The target is an FHA domain-containing protein from Planctomycetota.

Target sequence: MKFFLIVTKGKKRGLPIPIEVDLFLIGTTGMCQLRANHDDIGEQHCAFAVRGEKVFLRDMGSGKATMVNGEVMPPSEEWPLHKGDRVAVGPLEFMINFREKQLNQRDLEEWALKQLDEDTGPKASALEVLAREANMVVEEDNASSVANAIIGKLNAAKGVVRGRLRISQEGPITIVRIQDVYLVDDAELVHLKKELHDNLKSPNLRVLLDFKNVRRMSTAAAEMFGEFTQWLRRQGSTLAMCRLRPDLKGMLEGLQSMYTFRMYADKDAAIAERW

Starting binder sequence: SIDYSKLSPLELVVVGVQEMVKLTEKFNESMFDKMRVLFILLREAMEEFDIEVEDLPEDVREVLREEDGGLVFSANGITVRLTPEGKFIFKIEL

Folding the sequences together gives this model.
């Protein structure tokens, strides 16, 4: 259930103010979700309390009157509100409205982000789909077009997520971001090694491993990357690494007698170099 | 009409903020949901393409700022914030 205060008086008449917190304050201070400066409005004048599928109004005892359907609300009492009830807070007037919620805000955000990560690429209808599911009306305006263009840029830049690897392309460079935070479990290293080989078996690749998410790795993991570098070289491919934390970089440098590692601070540094 | 697919990420962020301002001028039931989706996408684009608020034109910076690691939009008495945790916070000045 979504709850709204519809402004019924003044310059902003018709504005649908959503109540998306459990305690929605109206008053003159910055702590309030709805703020207005007027002599007949208290610092914390009243609060809308959301409890499940119901909303209640509480006069906060400011000394300024809170009215519901023309009746003055006693200080510090809590009254249930129903659809169409009218609330007056000094010169401000509202009507409470309820709508059945088809998706909550988190579901919409998760769905939108999921569209950015889809393997099938960004399609121009993501905002239109959100609009239908959230009871949004798709209008002939530029907001939807801009949103779809942004989704397209993000999907192109973020690449395709494949298990433990996020793989994208920057010109001739195949960028592989390792999603694992800890590379310390031998069984998980076997799975990571398999995914690296399965996804990078084509010849003549320039592979950039991105360690942004990796916080720790074992000596066995460092050796696996050394062996992987040699395996890629046998395919006619090259390997570089970026965004290694200092302790991980030190570990790889400790293995340079056995393996040659090419390491850069970030993607841009690696792209600027010939390798 | 403009083909937004041809704009750079920086240009899309600028136009996106301009569309946020236009949404605050038109009171319909979907304005808040449109603002939320667009603002999330703007934050994601700025992060992905390394766009800082200081890279943006002055008129955009009048309505968009970074605060406490989050992104804040304010226009026409309507303020929206995305926290670093991804929480959408909405405040209104009447």
């Amino acid at each position: 259930m979504k709850f709204f205060l519809i402004v019924t008086k003044g310059k902003k008449r018709g504005l649908p103010i959503p109540i998306e917190v459990d305690l929605f304050l109206i008053g003159t201070t910055g702590m309030c979700q709805l703020r207005a400066n007027h002599d007949d409005i208290g610092e914390q004048h009243c609060a809308f309390a959301v409890r499940g599928e119901k909303v209640f109004l509480r006069d906060m005892g400011s000394g300024k009157a809170t009215m519901v359907n023309g009746e003055v609300m006693p200080p510090s009492e809590e009254w249930p509100l129903h659809k169409g009830d009218r609330v007056a807070v000094g010169p401000l007037e509202f009507m409470i409205n309820f709508r059945e919620k088809q998706l909550n805000q988190r579901d919409l955000e998760e769905w939108a982000l999921k569209q950015l990560d889809e393997d099938t690429g960004p399609k121009a209808s993501a905002l239109e789909v959100l609009a239908r599911e959230a009871n949004m009306v798709v209008e002939e305006d530029n907001a939807s077009s801009v949103a779809n263009a942004i989704i397209g840029k993000l999907n192109a830049a973020k690449g395709v997520v494949r298990g433990r690897l996020r793989i994208s392309q920057e010109g001739p460079i195949t960028i592989v971001r390792i999603q694992d935070v800890y590379l310390v479990d031998d069984a998980e290293l076997v799975h990571l090694k398999k995914e690296l080989h399965d996804n990078l078996k084509s010849p003549n690749l320039r592979v950039l491993l991105d360690f942004k998410n990796v916080r720790r790795m074992s000596t066995a993991a460092a050796e696996m990357f050394g062996e992987f570098t040699q395996w890629l070289r046998r395919q006619g491919s090259t390997l570089a690494m970026c965004r290694l934390r200092p302790d991980l970089k030190g570990m790889l440098e400790g293995l340079q007698s056995m393996y040659t590692f090419r390491m850069y601070a970030d993607k841009d540094a690696a792209i600027a170099e010939r390798w | 009409s403009i083909d937004y697919s041809k704009l750079s990420p920086l240009e899309l962020v600028v136009v996106g903020v301009q569309e946020m301002v236009k949404l605050t001028e038109k009171f319909n039931e979907s304005m808040f949901d449109k603002m939320r989706v667009l603002f999330i996408l703007l934050r994601e684009a700025m992060e992905e393409f390394d766009i800082e608020v200081e890279d943006l034109p002055e008129d955009v910076r009048e309505v968009l700022r970074e605060e406490d690691g989050g992104l804040v939009f304010s226009a026409n008495g309507i303020t929206v914030r995305l926290t670093p945790e991804g929480k959408f916070i909405f405040k209104i000045e009447l």

All structures and binding outcomes described here are computational predictions, and none comes from an assay.

## Trial 1: Ser5 and Phe32

Ser5Gln+Phe32Arg in the binder is expected to lower affinity for the target, so the starting design remains the incumbent, the best design so far. Gln5 keeps its loop's backbone hydrogen bond to target Lys153 and adds packing against Ala149. In binder helix 2, Phe32 rests on target Pro18, whereas Arg32 finds no lasting partner, and the neighbouring Asp33 loses its salt bridge to target Lys2. Aromatic rings pack well against proline, so removing this one is a plausible cost, though the two mutations cannot be separated.

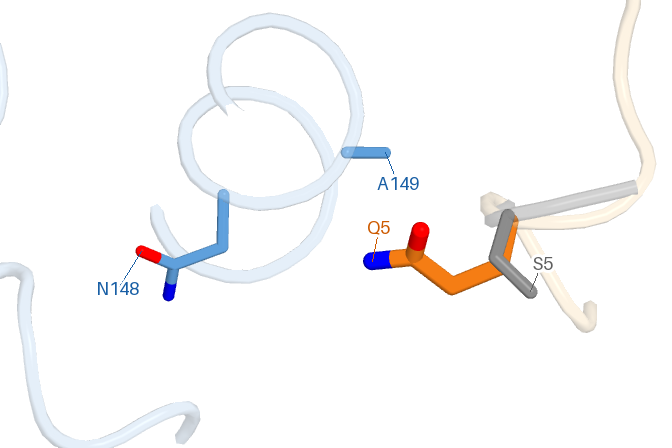
Ser5Gln near target Asn148 and Ala149, with the old binder laid onto the new pose, the old side chain gray, the new one orange and target residues blue. The close-ups each come from a single predicted structure, whose polar contacts are dashed; the discussion ignores those that don't recur across predictions.

## Trial 2: Leu12 and Glu19

Per the model, Leu12Phe+Glu19Asp lowers affinity, and the incumbent stays. Both positions lie in binder helix 1. Leu12 fits against target Ala149, Ile150 and Lys153, but the flat phenylalanine ring misses Ile150. Aspartate, a carbon shorter than glutamate, only grazes target Asn142 and Ala143, where Glu19 packs. Side-chain shape and reach seem to matter even when the chemical class is preserved.

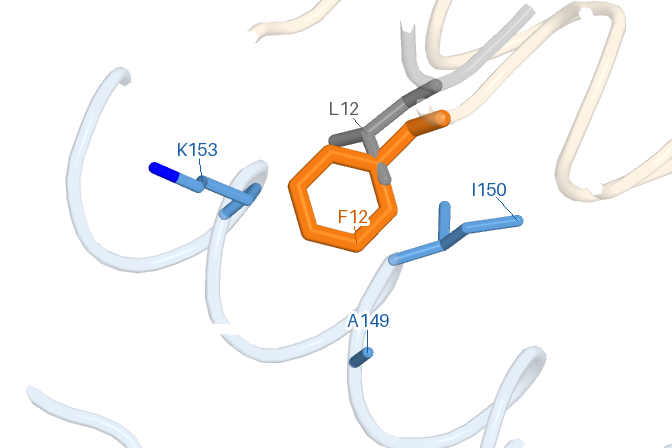
Leu12Phe with target Ala149, Ile150 and Lys153.

## Trial 3: Gly16 and Leu38

Set against the incumbent, the Gly16Asp+Leu38Ala variant has far inferior predicted binding and is dropped. In the incumbent, Gly16 of helix 1 brushes target Val146, and Leu38 of helix 2 lies against target Ala147. The variant cannot be placed reliably, so its contacts are unknown. A charge beside a nonpolar surface could be responsible, as could the gap left by shortening leucine.

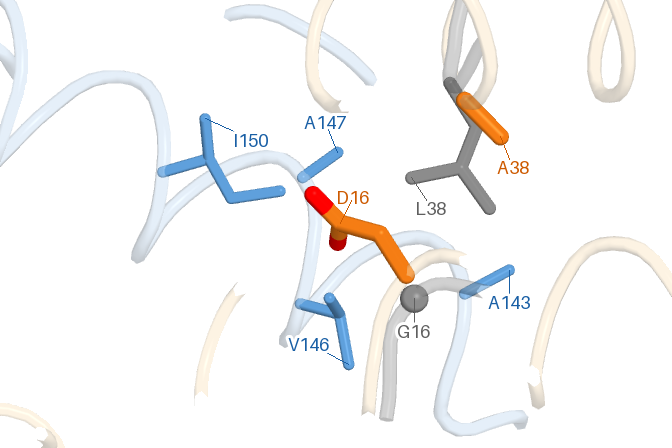
Gly16Asp+Leu38Ala laid onto the earlier design's pose, with target Ala143, Val146, Ala147 and Ile150.

## Trial 4: Phe27 and Lys34

For Phe27Ala+Lys34Gln, the prediction is essentially no change from the incumbent, which is retained. Alanine gives up most of the packing that loop residue Phe27 makes with target Lys12, Gly14 and Leu15. In helix 2, Gln34 trades lysine's salt bridges to target Glu139 and Asp141 for contact with Val137 and Val138. Gains elsewhere, including a salt bridge from binder Arg36 to target Glu109, may compensate, or the lost contacts may simply be worth little.

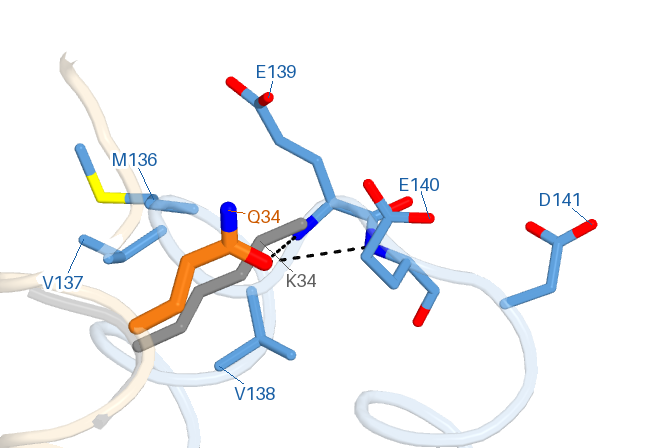
Lys34Gln beside the target stretch from Met136 to Asp141.

## Trial 5: Glu48 and Leu94

The model suggests that Glu48Asp+Leu94Tyr leaves affinity lower than before, so neither mutation is kept. Glu48 in helix 2 reaches target Leu154, Ala157 and Lys158, while the shorter aspartate reaches only Leu154. At the binder's C terminus, Tyr94 preserves the backbone hydrogen bond with target Arg35 but exchanges contact with Phe94 for Ala36, both on the target. Reduced reach at one site, or a bulky polar ring in a largely nonpolar patch at the other, could explain the decline.

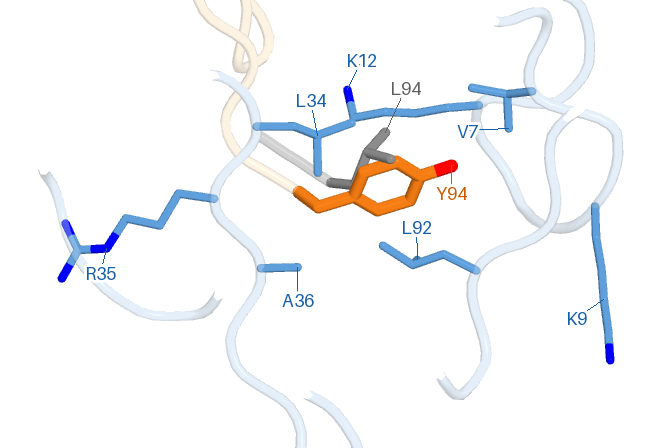
Leu94Tyr among target Val7, Lys12, Leu34, Arg35, Ala36 and Leu92.

## Trial 6: Asp33 and Leu41

Asp33Ala+Leu41Met in binder helix 2 is expected to weaken binding, and the incumbent stands. Met41 touches the same target residues as leucine: Ala147, Ile150 and Ile151. Ala33, however, cannot replace the salt bridge from aspartate to target Lys2. That lost charge pair is the most visible explanation, although the more flexible methionine may carry its own cost.

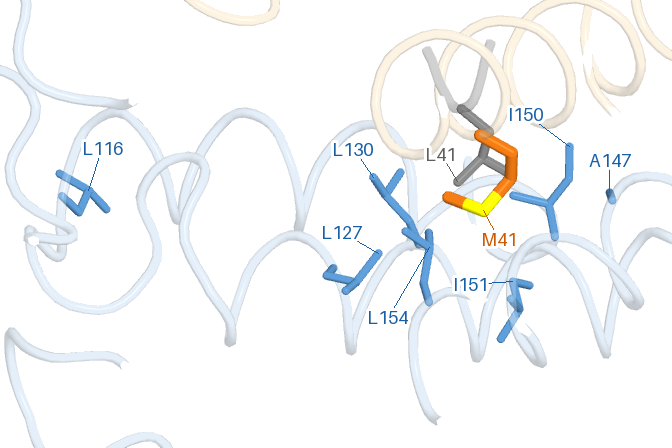
Leu41Met with target Leu127, Leu130, Ala147, Ile150 and Ile151.

## Trial 7: Asn28 and Phe32

Per the model, Asn28Phe+Phe32Met sharply lowers affinity, and the pair is discarded. The incumbent's loop residue Asn28 only skims target Pro16, while its Phe32 sits on target Pro18. No dependable pose emerges for the variant, so contacts cannot explain the result. As in trial 1, the ring at position 32 is gone, but the added bulk at 28 could matter as much.

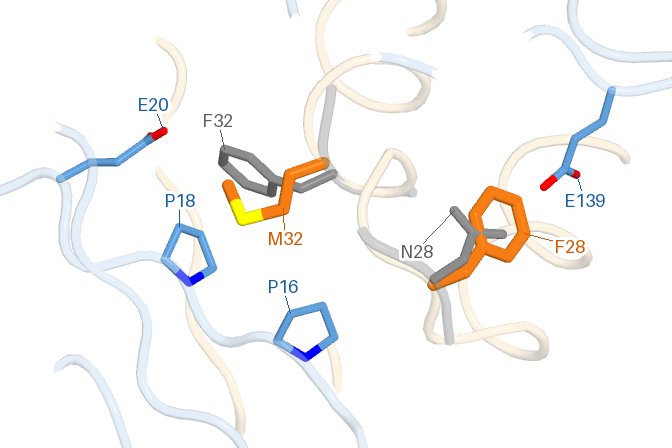
Asn28Phe+Phe32Met laid onto the earlier design's pose, with target Pro16, Pro18, Glu20 and Glu139.

## Trial 8: Leu7 and Asn76

The Leu7Trp+Asn76His variant is compared with the incumbent, and its computed binding is about the same, so it is not adopted. Before and after mutation, these loop positions make backbone hydrogen bonds, 7 to target Lys153 and 76 to target Lys12. Main-chain atoms survive a side-chain swap, which probably explains the tolerance.

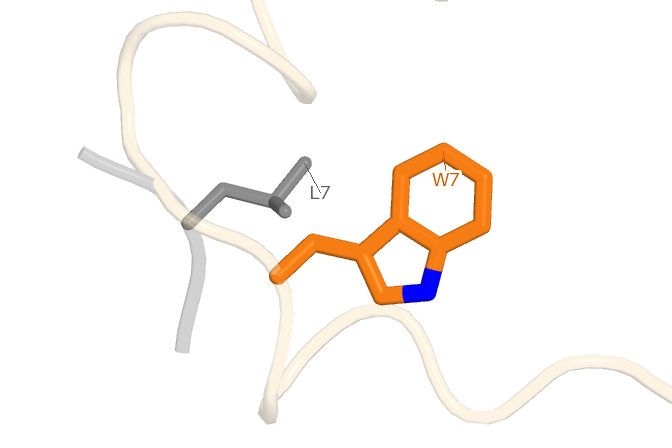
Leu7Trp, with no target residue close enough to be drawn.

## Trial 9: Asp33 and Arg36

Asp33Phe+Arg36Phe is a predicted regression from the incumbent and is not carried forward. In helix 2, Phe33 gains broad nonpolar contact, including target Leu103, Leu127 and Leu130, and Phe36 meets target Leu108. In exchange, the binder loses the salt bridges from Asp33 to target Lys2 and from Arg36 to target Glu20. The new packing apparently fails to repay that loss, even with Arg36 no longer placing a like charge near target Lys2.

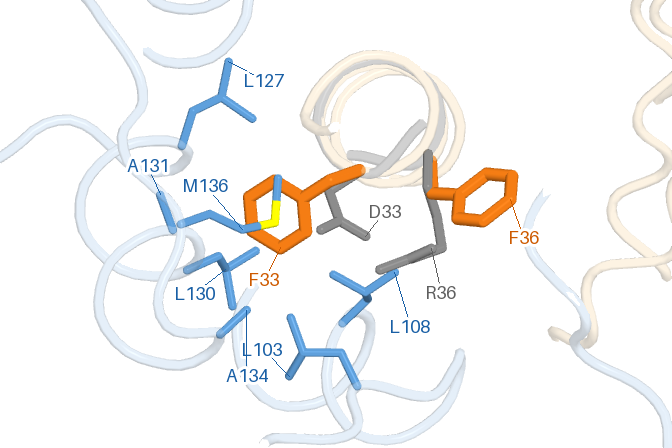
Asp33Phe+Arg36Phe with target Leu103, Leu108, Leu127, Leu130 and Met136.

## Trial 10: Gly16 and Ile40

The model suggests that Gly16Arg+Ile40Met leaves affinity much lower than before, and the incumbent is unchanged. Ile40 in helix 2 has no stable target contact in the incumbent, and the variant has no trustworthy pose to inspect. Together with trial 3, this hints that the space between binder Gly16 and target Val146 does not accept a charged side chain of either sign. Neither trial changes glycine alone, however.

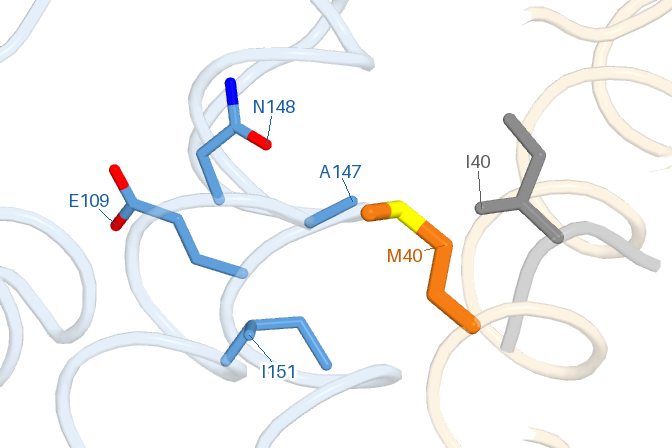
Ile40Met with target Glu109, Ala147, Asn148 and Ile151.

## Trial 11: Phe32 and Leu38

Phe32Leu+Leu38Tyr in binder helix 2 is expected to reduce affinity and is set aside. Leu32 still meets target Pro18. Tyr38 shifts from leucine's partner, target Ala147, to Ala143 and Val146, and forms a hydrogen bond to the Ala143 backbone. These contacts do not readily explain the decline, although every variant lacking Phe32 has so far fared worse.

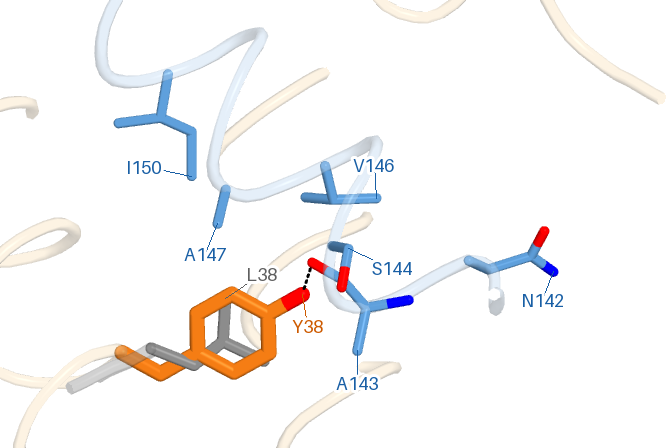
Leu38Tyr with target Asn142, Ala143, Val146, Ala147 and Ile150.

## Trial 12: Tyr4 and Leu42

Per the model, Tyr4Leu+Leu42Val probably does not alter affinity, so the incumbent remains. In the N-terminal loop, Leu4 keeps tyrosine's contacts with target Ser145 and Val146 and adds Ala149. In helix 2, valine is as peripheral to target Ile150 as Leu42 is. The aromatic ring at position 4 therefore looks dispensable.

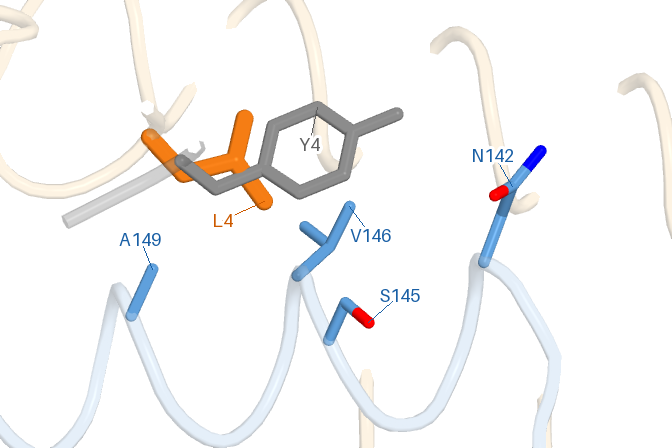
Tyr4Leu with target Asn142, Ser145, Val146 and Ala149.

## Trial 13: Glu19 and Leu42

Weighed against the incumbent, the Glu19Val+Leu42Trp variant shows inferior modelled binding and is dropped. Val19 retains target Ala143 but loses Asn142, and Trp42, despite its size, makes no consistent target contact. Binder Lys34 also loses its salt bridge to target Asp141. As in trial 2, a shorter residue at 19 accompanies a decline, suggesting that glutamate's reach is useful.

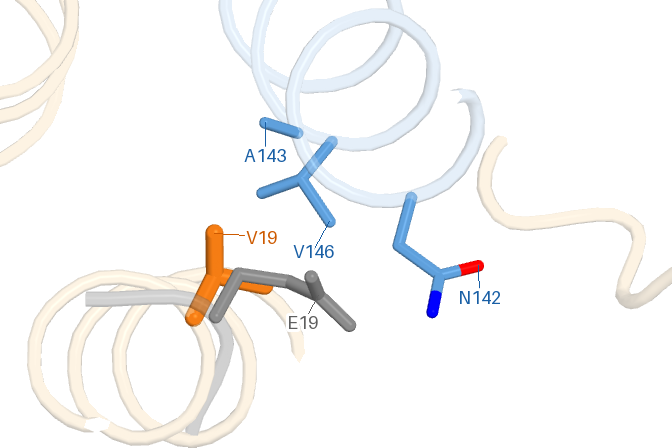
Glu19Val with target Asn142, Ala143 and Val146.

## Trial 14: Tyr4 and Phe90

For Tyr4Gln+Phe90Tyr, the prediction is an improvement, and this variant becomes the incumbent. Gln4 preserves the packing against target Ser145 and Val146, and its amide adds a hydrogen bond to the Val146 backbone. In binder strand 4, Tyr90 gives up phenylalanine's packing on target Pro18 and lightly touches Glu20 and Gln33. The new hydrogen bond is an attractive explanation, but neither mutation is tested alone.

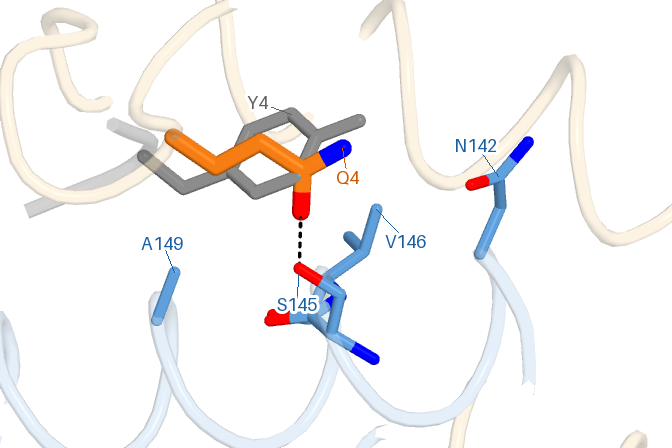
Tyr4Gln with target Asn142, Ser145, Val146 and Ala149.

## Trial 15: Gly16 and Leu41

The model suggests that Gly16Asp+Leu41Asp leaves affinity far below that of the new incumbent, which stays. Binder Leu41 nestles among target Leu127, Ala147, Ile150 and Ile151, and binder Gly16 lies beside target Val146. The variant yields no reliable complex. A likely reason is that carboxylates would have to shed water against this nonpolar surface without gaining a polar partner.

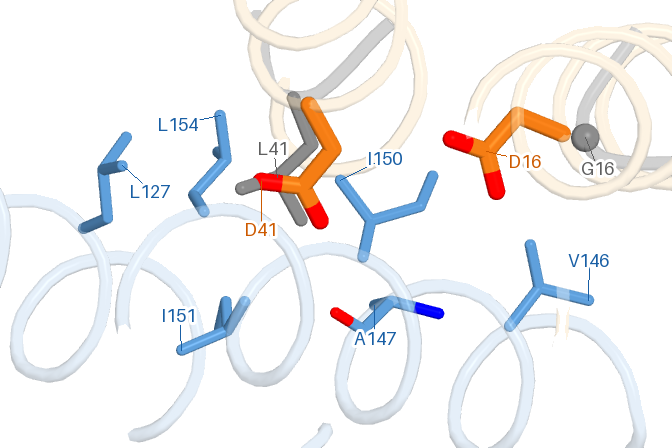
Gly16Asp+Leu41Asp laid onto the earlier design's pose, with target Leu127, Val146, Ala147, Ile150, Ile151 and Leu154.

## Trial 16: Phe27 and Ala45

Phe27Tyr+Ala45Leu in the binder is expected to raise affinity, and both mutations join the incumbent. Tyr27 keeps the ring's contacts with target Lys12, Gly14 and Leu15. In helix 2, Ala45 scarcely reaches target Ile150 and Leu154, whereas leucine packs against Ile150. Elsewhere, binder Glu19 gains a hydrogen bond to the backbone of target Ala143. Filling spare room beside a hydrophobic residue plausibly helps, though the tyrosine may contribute too.

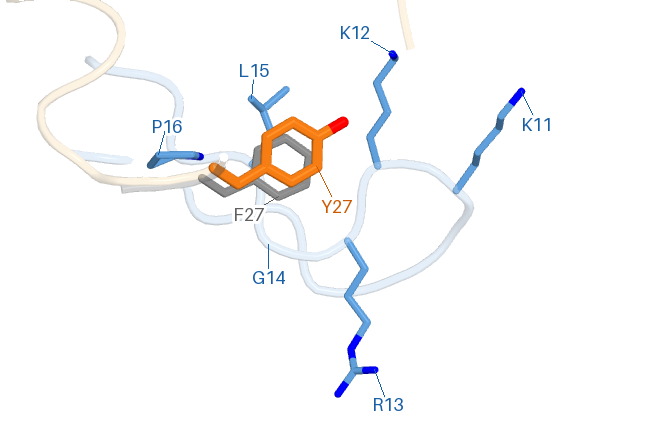
Phe27Tyr beside the target stretch from Lys11 to Pro16.

## Trial 17: Ile40 and Ile78

Per the model, Ile40Glu+Ile78Leu greatly lowers affinity, and neither mutation is kept. In the present incumbent, Ile40 packs against target Leu113 and Leu116, contacts that glutamate abandons. In binder strand 3, Leu78 loses only isoleucine's glancing contact with target Leu15. Binder Glu19 also lets go of target Ala143. A charge facing the target's leucines seems the likelier cause, although the mutations are not separated.

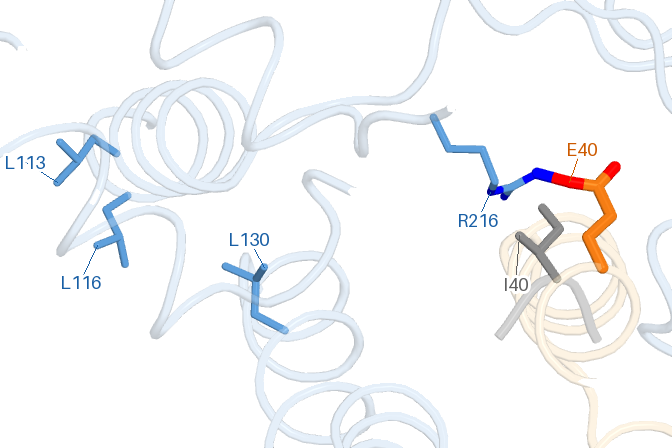
Ile40Glu with target Leu113, Leu116, Leu130 and Arg216.

## The resulting design

The best design by predicted binding is the incumbent from trial 16, which carries Tyr4Gln+Phe27Tyr+Ala45Leu+Phe90Tyr relative to the start.

Final binder sequence: SIDQSKLSPLELVVVGVQEMVKLTEKYNESMFDKMRVLFILLRELMEEFDIEVEDLPEDVREVLREEDGGLVFSANGITVRLTPEGKFIYKIEL

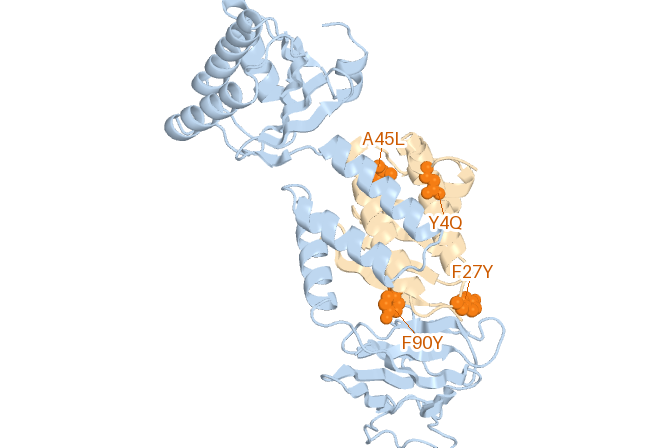
The whole final complex, with the target pale blue, the binder pale orange and the side chains that differ from the start as orange spheres.

## What the target wants

The final interface is modelled with confidence, and the predictions favor nonpolar side chains against the target's helices. Binder Leu12, Leu41, Leu42 and Leu45 gather around target Ile150, while binder Ile40 covers target Leu113 and Leu116. On the target's strands, the favored arrangement has binder Phe32 on Pro18, and binder Ile92 and Leu94 both packing against Leu34 and pairing backbones with Arg35.

Around these patches, the predictions favor polar side chains that reach a partner. Binder Gln4 and Glu19 form hydrogen bonds within the target segment from Asn142 to Val146, and in the final model binder Tyr90 bonds to the backbone of target Pro18 and Glu20. Binder Asp33, Arg36 and Glu48 form salt bridges with target Lys2, Glu20 and Lys158, respectively. Binder positions 7, 27, 34 and 76 appear more forgiving.

Because all mutations come in pairs, advice on any single position is an inference. With that limit, the predictions favor keeping glycine at binder position 16 and phenylalanine at 32, and avoiding charge at 16, 40 and 41. They also argue against shortening Glu19 or Glu48, and against trading the salt bridges at 33 and 36 for hydrophobic bulk.